The target is a DinB family protein from Planctomycetota, possibly a single domain of it: MKQPDPGHIDNILQQLDFGPKLVVPLVREVPAAILKRRPAPGVWSAHEHACHLPAVQPLMMTRLEYILSDPAPVIEPYEPANDDPDDALLKVDLDEAMERFSRERRAMLDHLRKLTPEEWSITAEHGEYSHYSVFIMFRHIALHDLYHAYRIEQRLLNKDWADAR

Our starting design is this 63-residue minibinder: SSSFFFEFDFDYDEEEVRVLERLLRRLEEEIEELGPDAKFERELYDFLKRVLERVKRNIRKNQ

Predicted structure:
């Protein structure tokens, strides 16, 4: 089978639409006193997890355009550990980042809705996966949002934060 | 007293409930495929299940 089922594509679009609807209200509930607090050296704060998402969203769109245009695309694994060596995410304004995340996700979805089933099935070579495609890329991106939402929630579940009010 | 989880409920409707339910089913399938190696997937599943339970409670409260 060359093409993903249309219902499976629609499910991914709905999951991508859901990401900002979970992340944005979640991070906005984090008390200011702990928002940028890291639980350990080299471990991101809630703020960093949230601001990372709009920071990498343009890279995901660049990857899409590469896969759509190149006759034999080769994708290198993303390495989060090298993502923010100068702690630049701590300097990003949260409200601006969350507005950008939501707005640019809507633009991404508008673009994805125009893709044909053939375009969704286009494959790329990937160093870590035996099979990789536009469909699989966005399936992974939908979970990527949720991974960071979970990490934000973990920062709130630390017992030391419960009495920070 | 302090709450272990967020004080405010998420403002979702039935469409978001269905999205969350599909995500949980997707994670169940991945957990089954990965078996003992699915540690992160189980943590994420538990997280999203808590989110779903709060969303359903909030919807019933708001009718």

The site is helical. One stretch of the target presents Q14, Q15, F18, K21, L22 and P25, and another presents L146, Y147, Y150 and E153. The binder lays a loop across P25 and K21, its first helix along Q14, Q15 and F18, and its second helix over L22 and the tyrosines. All the structures and outcomes we discuss come from computation, and none has been measured. Each variant is built on the best design so far, the reference, and compared with it.

We begin in the binder's second helix with E43H, which is predicted to be neutral. The glutamate lies against the target's Y150 and hydrogen-bonds to it, while histidine keeps only the packing. That bond seems dispensable, and the reference stays as it is.

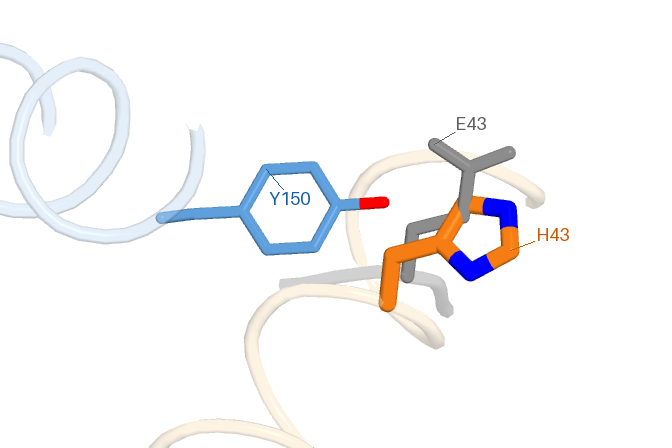
E43H beside Y150, with the old side chain in gray, the new one in orange and target residues in blue. The close-ups each come from a single predicted structure, whose polar contacts are dashed; some don't hold up in repeat predictions, and the text doesn't count them.

With E16D, in the first helix, predicted affinity rises. Both acids rest on the target's F18 and form a salt bridge with K21. The shorter one comes with a shifted pose, in which the binder's E15 reaches Q14, while its F10 leaves L22, its L23 leaves F18 and its R26 loses a hydrogen bond to Q15. Perhaps aspartate holds the same charge pair in a better overall fit. This variant becomes the reference.

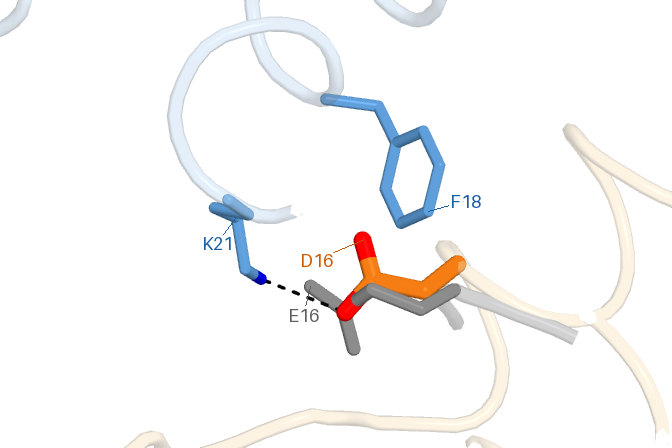
E16D with the target's F18 and K21.

D16F comes out far behind in the prediction. The model can no longer place the binder reliably, so there are no new contacts to read. A phenyl ring might seem a natural partner for the target's F18, but it adds bulk and cannot pair with K21.

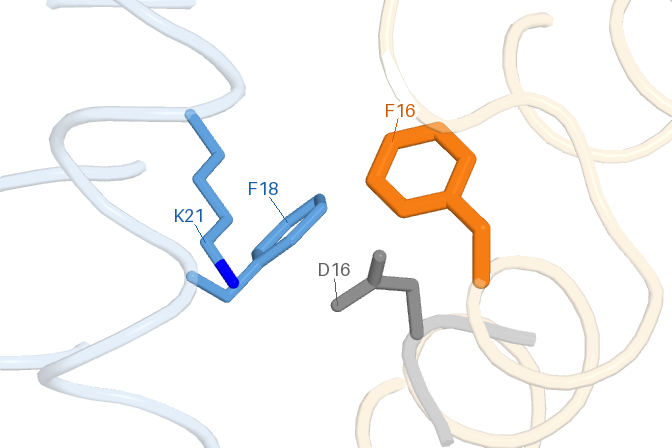
D16F with the target's F18 and K21.

D16M is predicted to be strongly deleterious, again with no dependable binding mode. Methionine is flexible, so the trouble probably goes beyond a rigid ring: this position seems to prefer a small acid to a hydrophobic group.

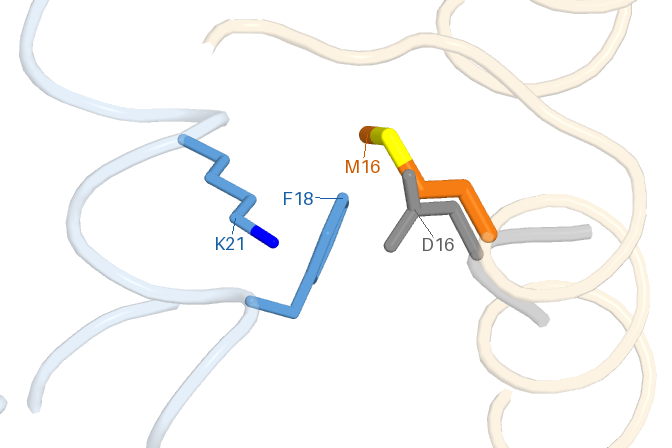
D16M with the target's F18 and K21.

For E43R, the modelled interaction gets weaker. Arginine still lies against the target's Y150 without the hydrogen bond, but histidine did the same at no cost. A likelier cause is the long, positively charged side chain arriving near the target's R151.

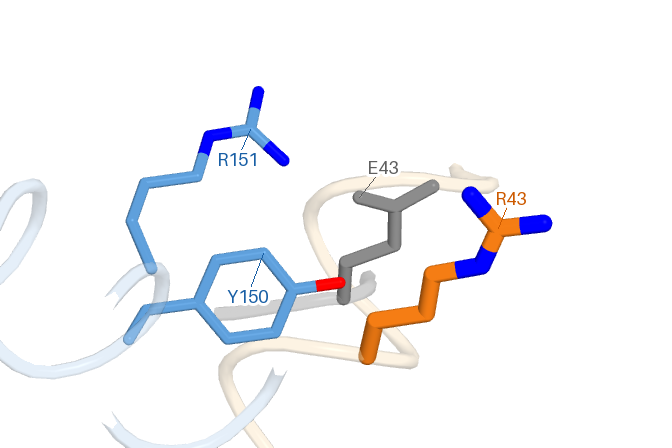
E43R with the target's Y150 and R151.

F47L is expected to hurt badly. In the second helix, this phenylalanine spans the target's L22, L26, A149, Y150 and E153, joining the two stretches of the site. Leucine reaches only L26 and E153. The binder's L48 picks up L22 and its F10 picks up P20, but these apparently cannot replace the broad ring.

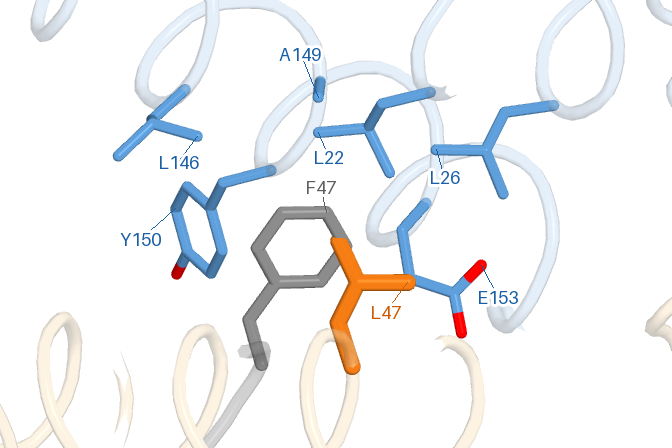
F47L among the target's L22, L26, L146, A149, Y150 and E153.

R22F, in the first helix, leaves predicted affinity about level. Arginine hydrogen-bonds to the target's N11 and Q14, whereas phenylalanine simply leans on N11, and elsewhere the binder's F6 meets L26. The hydrogen bonds may be worth little because water can supply them too. We keep arginine.

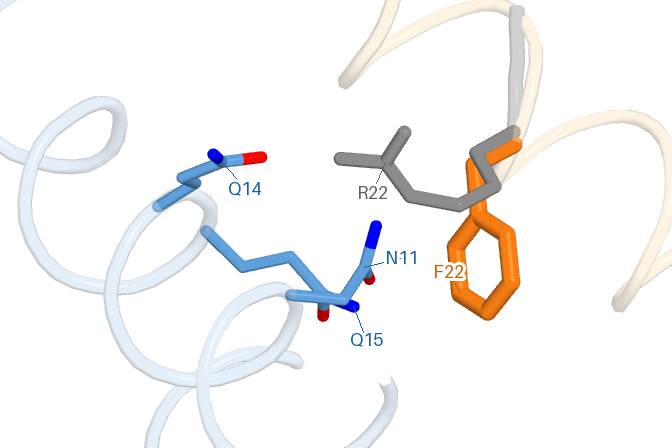
R22F with the target's N11, Q14 and Q15.

When L23D and R50E are made together, predicted affinity falls sharply, and the binder's placement becomes uncertain. In the first helix, L23 had contacted the target's Q15 and L146, so aspartate puts a charge in a packed spot. In the second, R50 had formed a salt bridge with E153, which glutamate would repel. Either substitution, or both, could be responsible.

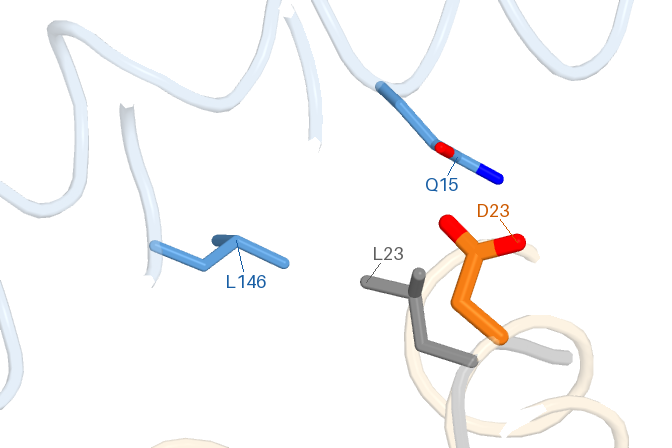
L23D near the target's Q15 and L146, with the variant laid onto the earlier design's pose.

Y12E weakens the modelled interaction drastically, leaving no trustworthy arrangement of the complex. This loop tyrosine sits against the target's F18 and K21 and hydrogen-bonds to the backbone of K21. An acid could in principle pair with the lysine, but that seems a poor trade for the ring and its hydrogen bond.

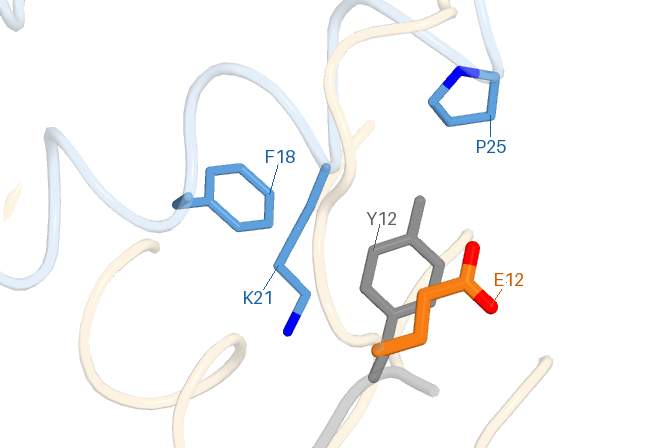
Y12E near the target's F18, K21 and P25, with the variant laid onto the earlier design's pose.

L44F, in the second helix, is predicted to be beneficial. Leucine touches only the target's L146, while phenylalanine extends to Y147 and Y150. Elsewhere, the binder's V55 gains F18, as its V19 loses F18 and its L23 loses L146. Better coverage of the tyrosines plausibly explains the gain, and we carry F44 into the reference.

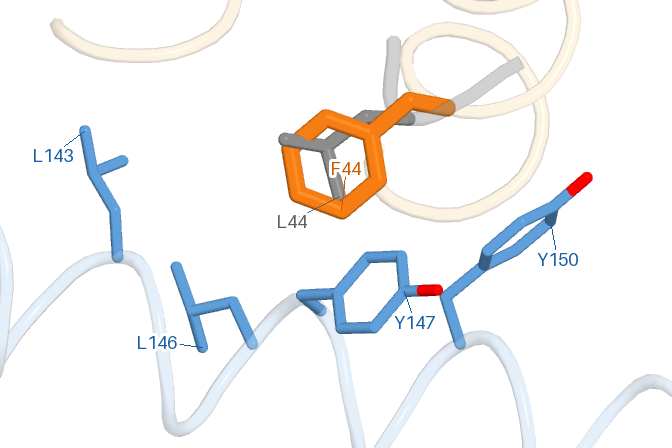
L44F with the target's L143, L146, Y147 and Y150.

With L23A, the variant comes out behind in the prediction. Leucine still rests on the target's Q15, and alanine is too short for any lasting contact, although the binder's F47 regains L26. The leucine may also support the binder's own helices.

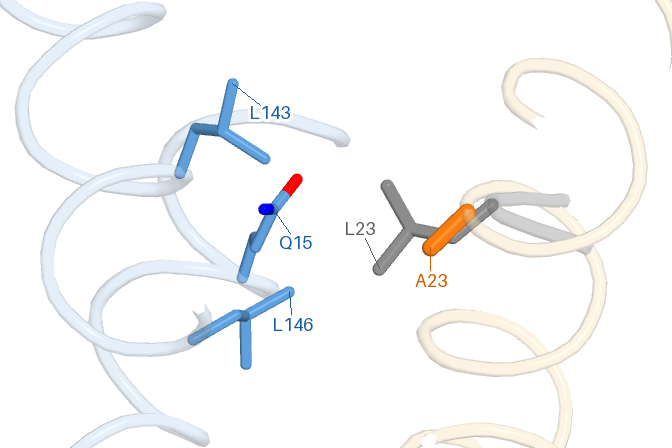
L23A with the target's Q15, L143 and L146.

F44V makes little difference to the prediction. Valine gives up the target's L146 but keeps Y147 and Y150. The first helix adjusts, with the binder's V19 returning to F18 and its R26 engaging R139, while its E15 loses Q14 and its V51 and V55 lose F18. So a ring is apparently optional here, and reaching the tyrosines may matter more. F44 stays.

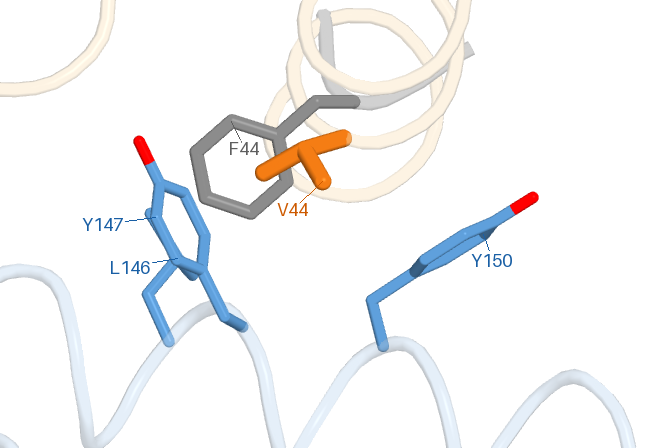
F44V with the target's L146, Y147 and Y150.

For L20Y, predicted affinity drops steeply, and the model cannot settle on how the binder sits. This first-helix leucine lies against the target's F18, in a spot that probably has no room for a larger ring with a polar tip.

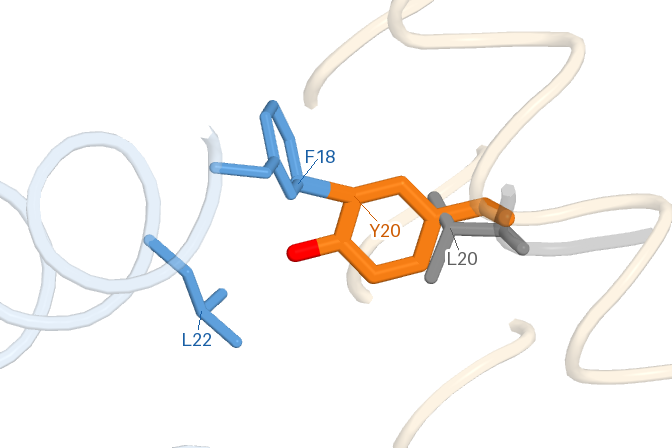
L20Y with the target's F18 and L22.

F44Y is expected to hurt. Tyrosine keeps the target's L146 and Y150 but misses Y147, which both phenylalanine and valine reached. The added hydroxyl may be awkward to bury, or may nudge the ring aside.

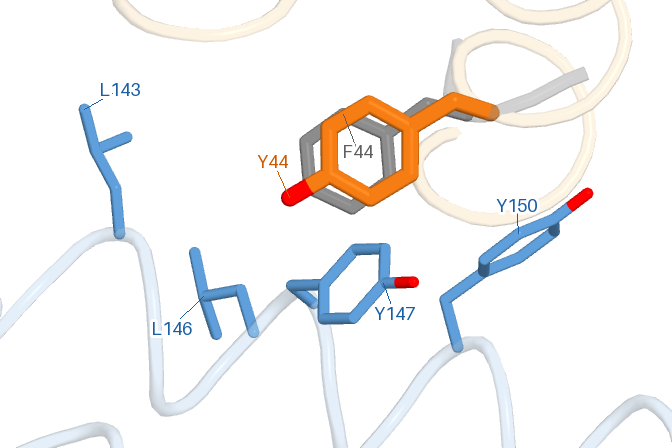
F44Y with the target's L143, L146, Y147 and Y150.

R22I is predicted to be neutral. Isoleucine stays against the target's N11 and gives up the hydrogen bonds to N11 and Q14. With three very different side chains faring alike, this position looks permissive, and arginine remains.

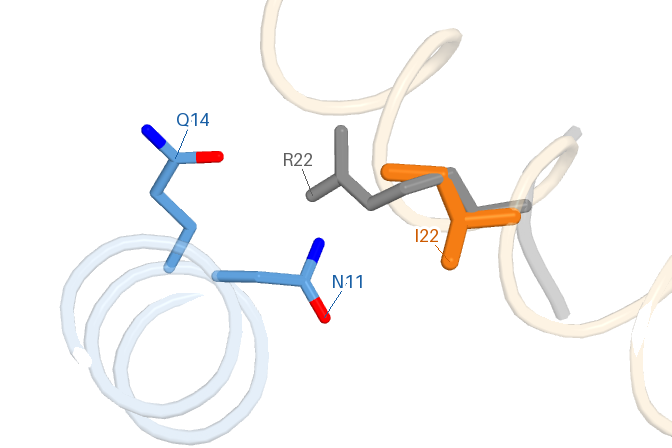
R22I with the target's N11 and Q14.

With D16N, the modelled interaction gets weaker. Asparagine is nearly the size of aspartate and still rests on the target's F18, but the salt bridge to K21 is gone. The binder's F47 gains L26 without making up the loss. This is good evidence that the charge itself matters, and the steeper falls with phenylalanine and methionine suggest that size or polarity matters too.

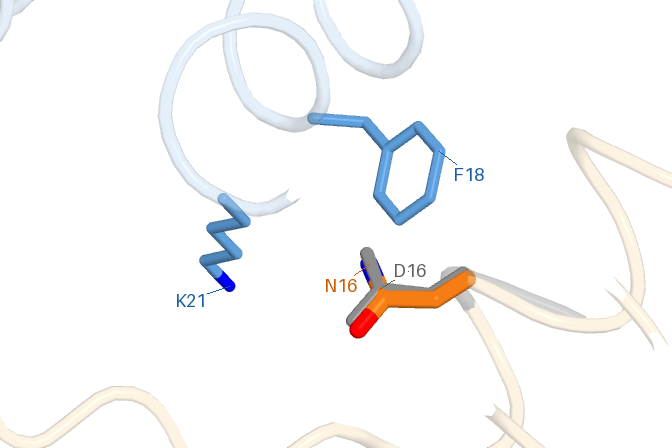
D16N with the target's F18 and K21.

Together, F10V and V19L come out ahead in the prediction. In the loop, valine keeps the contact that phenylalanine had with the target's P25. In the first helix, leucine keeps Q14 and Q15 and also reaches F18. The binder's F8 settles onto P20 and K21, while its E15 stops packing against Q14. Extra reach at 19 and a loop with more room are both plausible causes, and we cannot separate them. Both substitutions enter the reference.

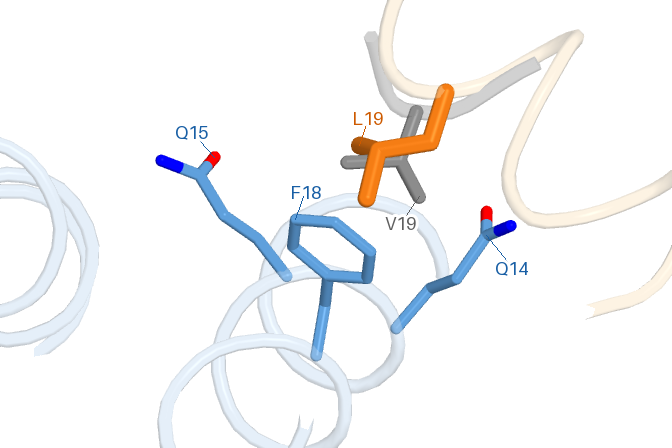
V19L with the target's Q14, Q15 and F18.

The combination of F5Y and L19A is predicted to be deleterious. In the loop, F5 had no lasting target contact, and tyrosine only grazes L156 and R165. Alanine at 19 keeps Q14 and Q15 but falls short of F18. The pose moves: the binder's F8 leaves P20 and K21, its F6 trades E99 for L26 and E29, and its V10 meets K21. Losing F18 is a tempting explanation, though the loop substitution could share the blame.

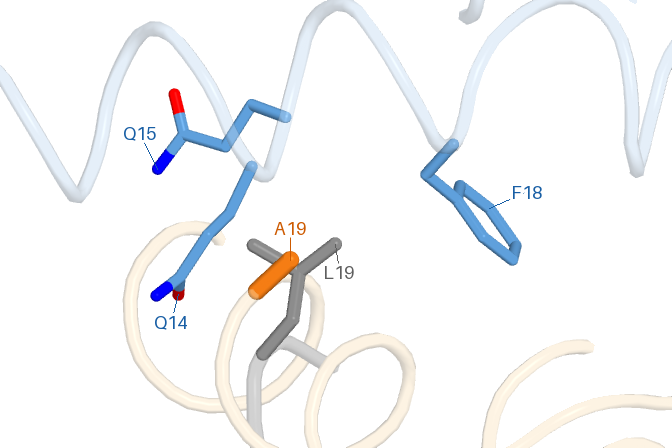
L19A with the target's Q14, Q15 and F18.

On the current reference, L23A makes predicted affinity fall sharply. As before, the contact with the target's Q15 disappears. This time the loop changes too, with the binder's F6 leaving E99 and its F8 leaving P20 and K21, while its V10 gains K21. That wider disturbance may be why the same substitution costs more in this background.

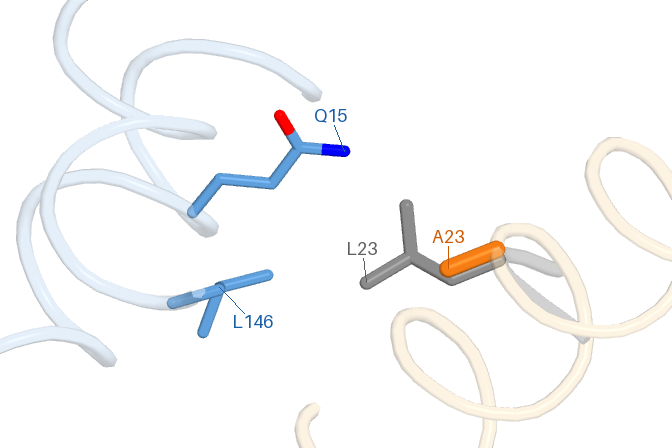
L23A with the target's Q15 and L146.

The best design overall carries F10V, E16D, V19L and L44F. It comes out far ahead of the start in the prediction, and the model is confident in its interface. Here is its sequence: SSSFFFEFDVDYDEEDVRLLERLLRRLEEEIEELGPDAKFEREFYDFLKRVLERVKRNIRKNQ

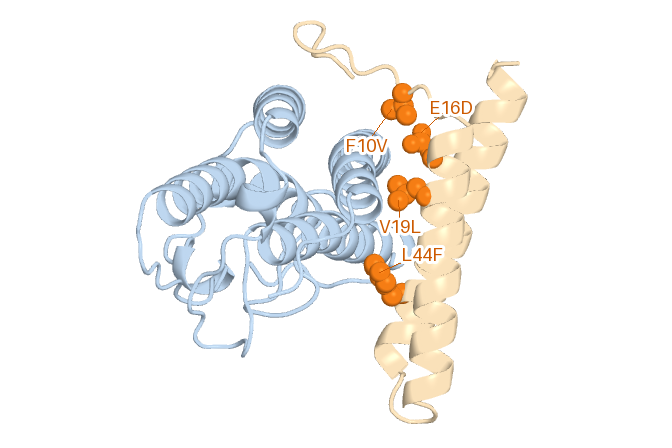
The whole final complex, with the target in pale blue, the binder in pale orange and the side chains that differ from the start as orange spheres.

So what does this target want from a binder? Around its F18 and K21, the predictions favor a short acid at binder position 16, tyrosine at 12 and leucine at 20. Leucine at 19 and valine at 10 are favored as a pair, with the loop's F8 lying over the target's P20, K21 and P25. Position 23 does better with leucine than alanine, despite its modest contact with Q15.

Across the target's L22, L146 and tyrosines, the predictions favor a broad ring at binder position 47 and a nonpolar side chain at 44 that reaches Y150, either phenylalanine or valine. Keeping R50 opposite the target's E153 is prudent, though it was never changed alone. Position 22 is tolerant, and 43 accepts glutamate or histidine.

The predictions argue against removing the charge at 16, especially for something large and hydrophobic, and against an acid at 12, tyrosine at 20 or 44, arginine at 43, and shrinking the side chains at 23 or 47.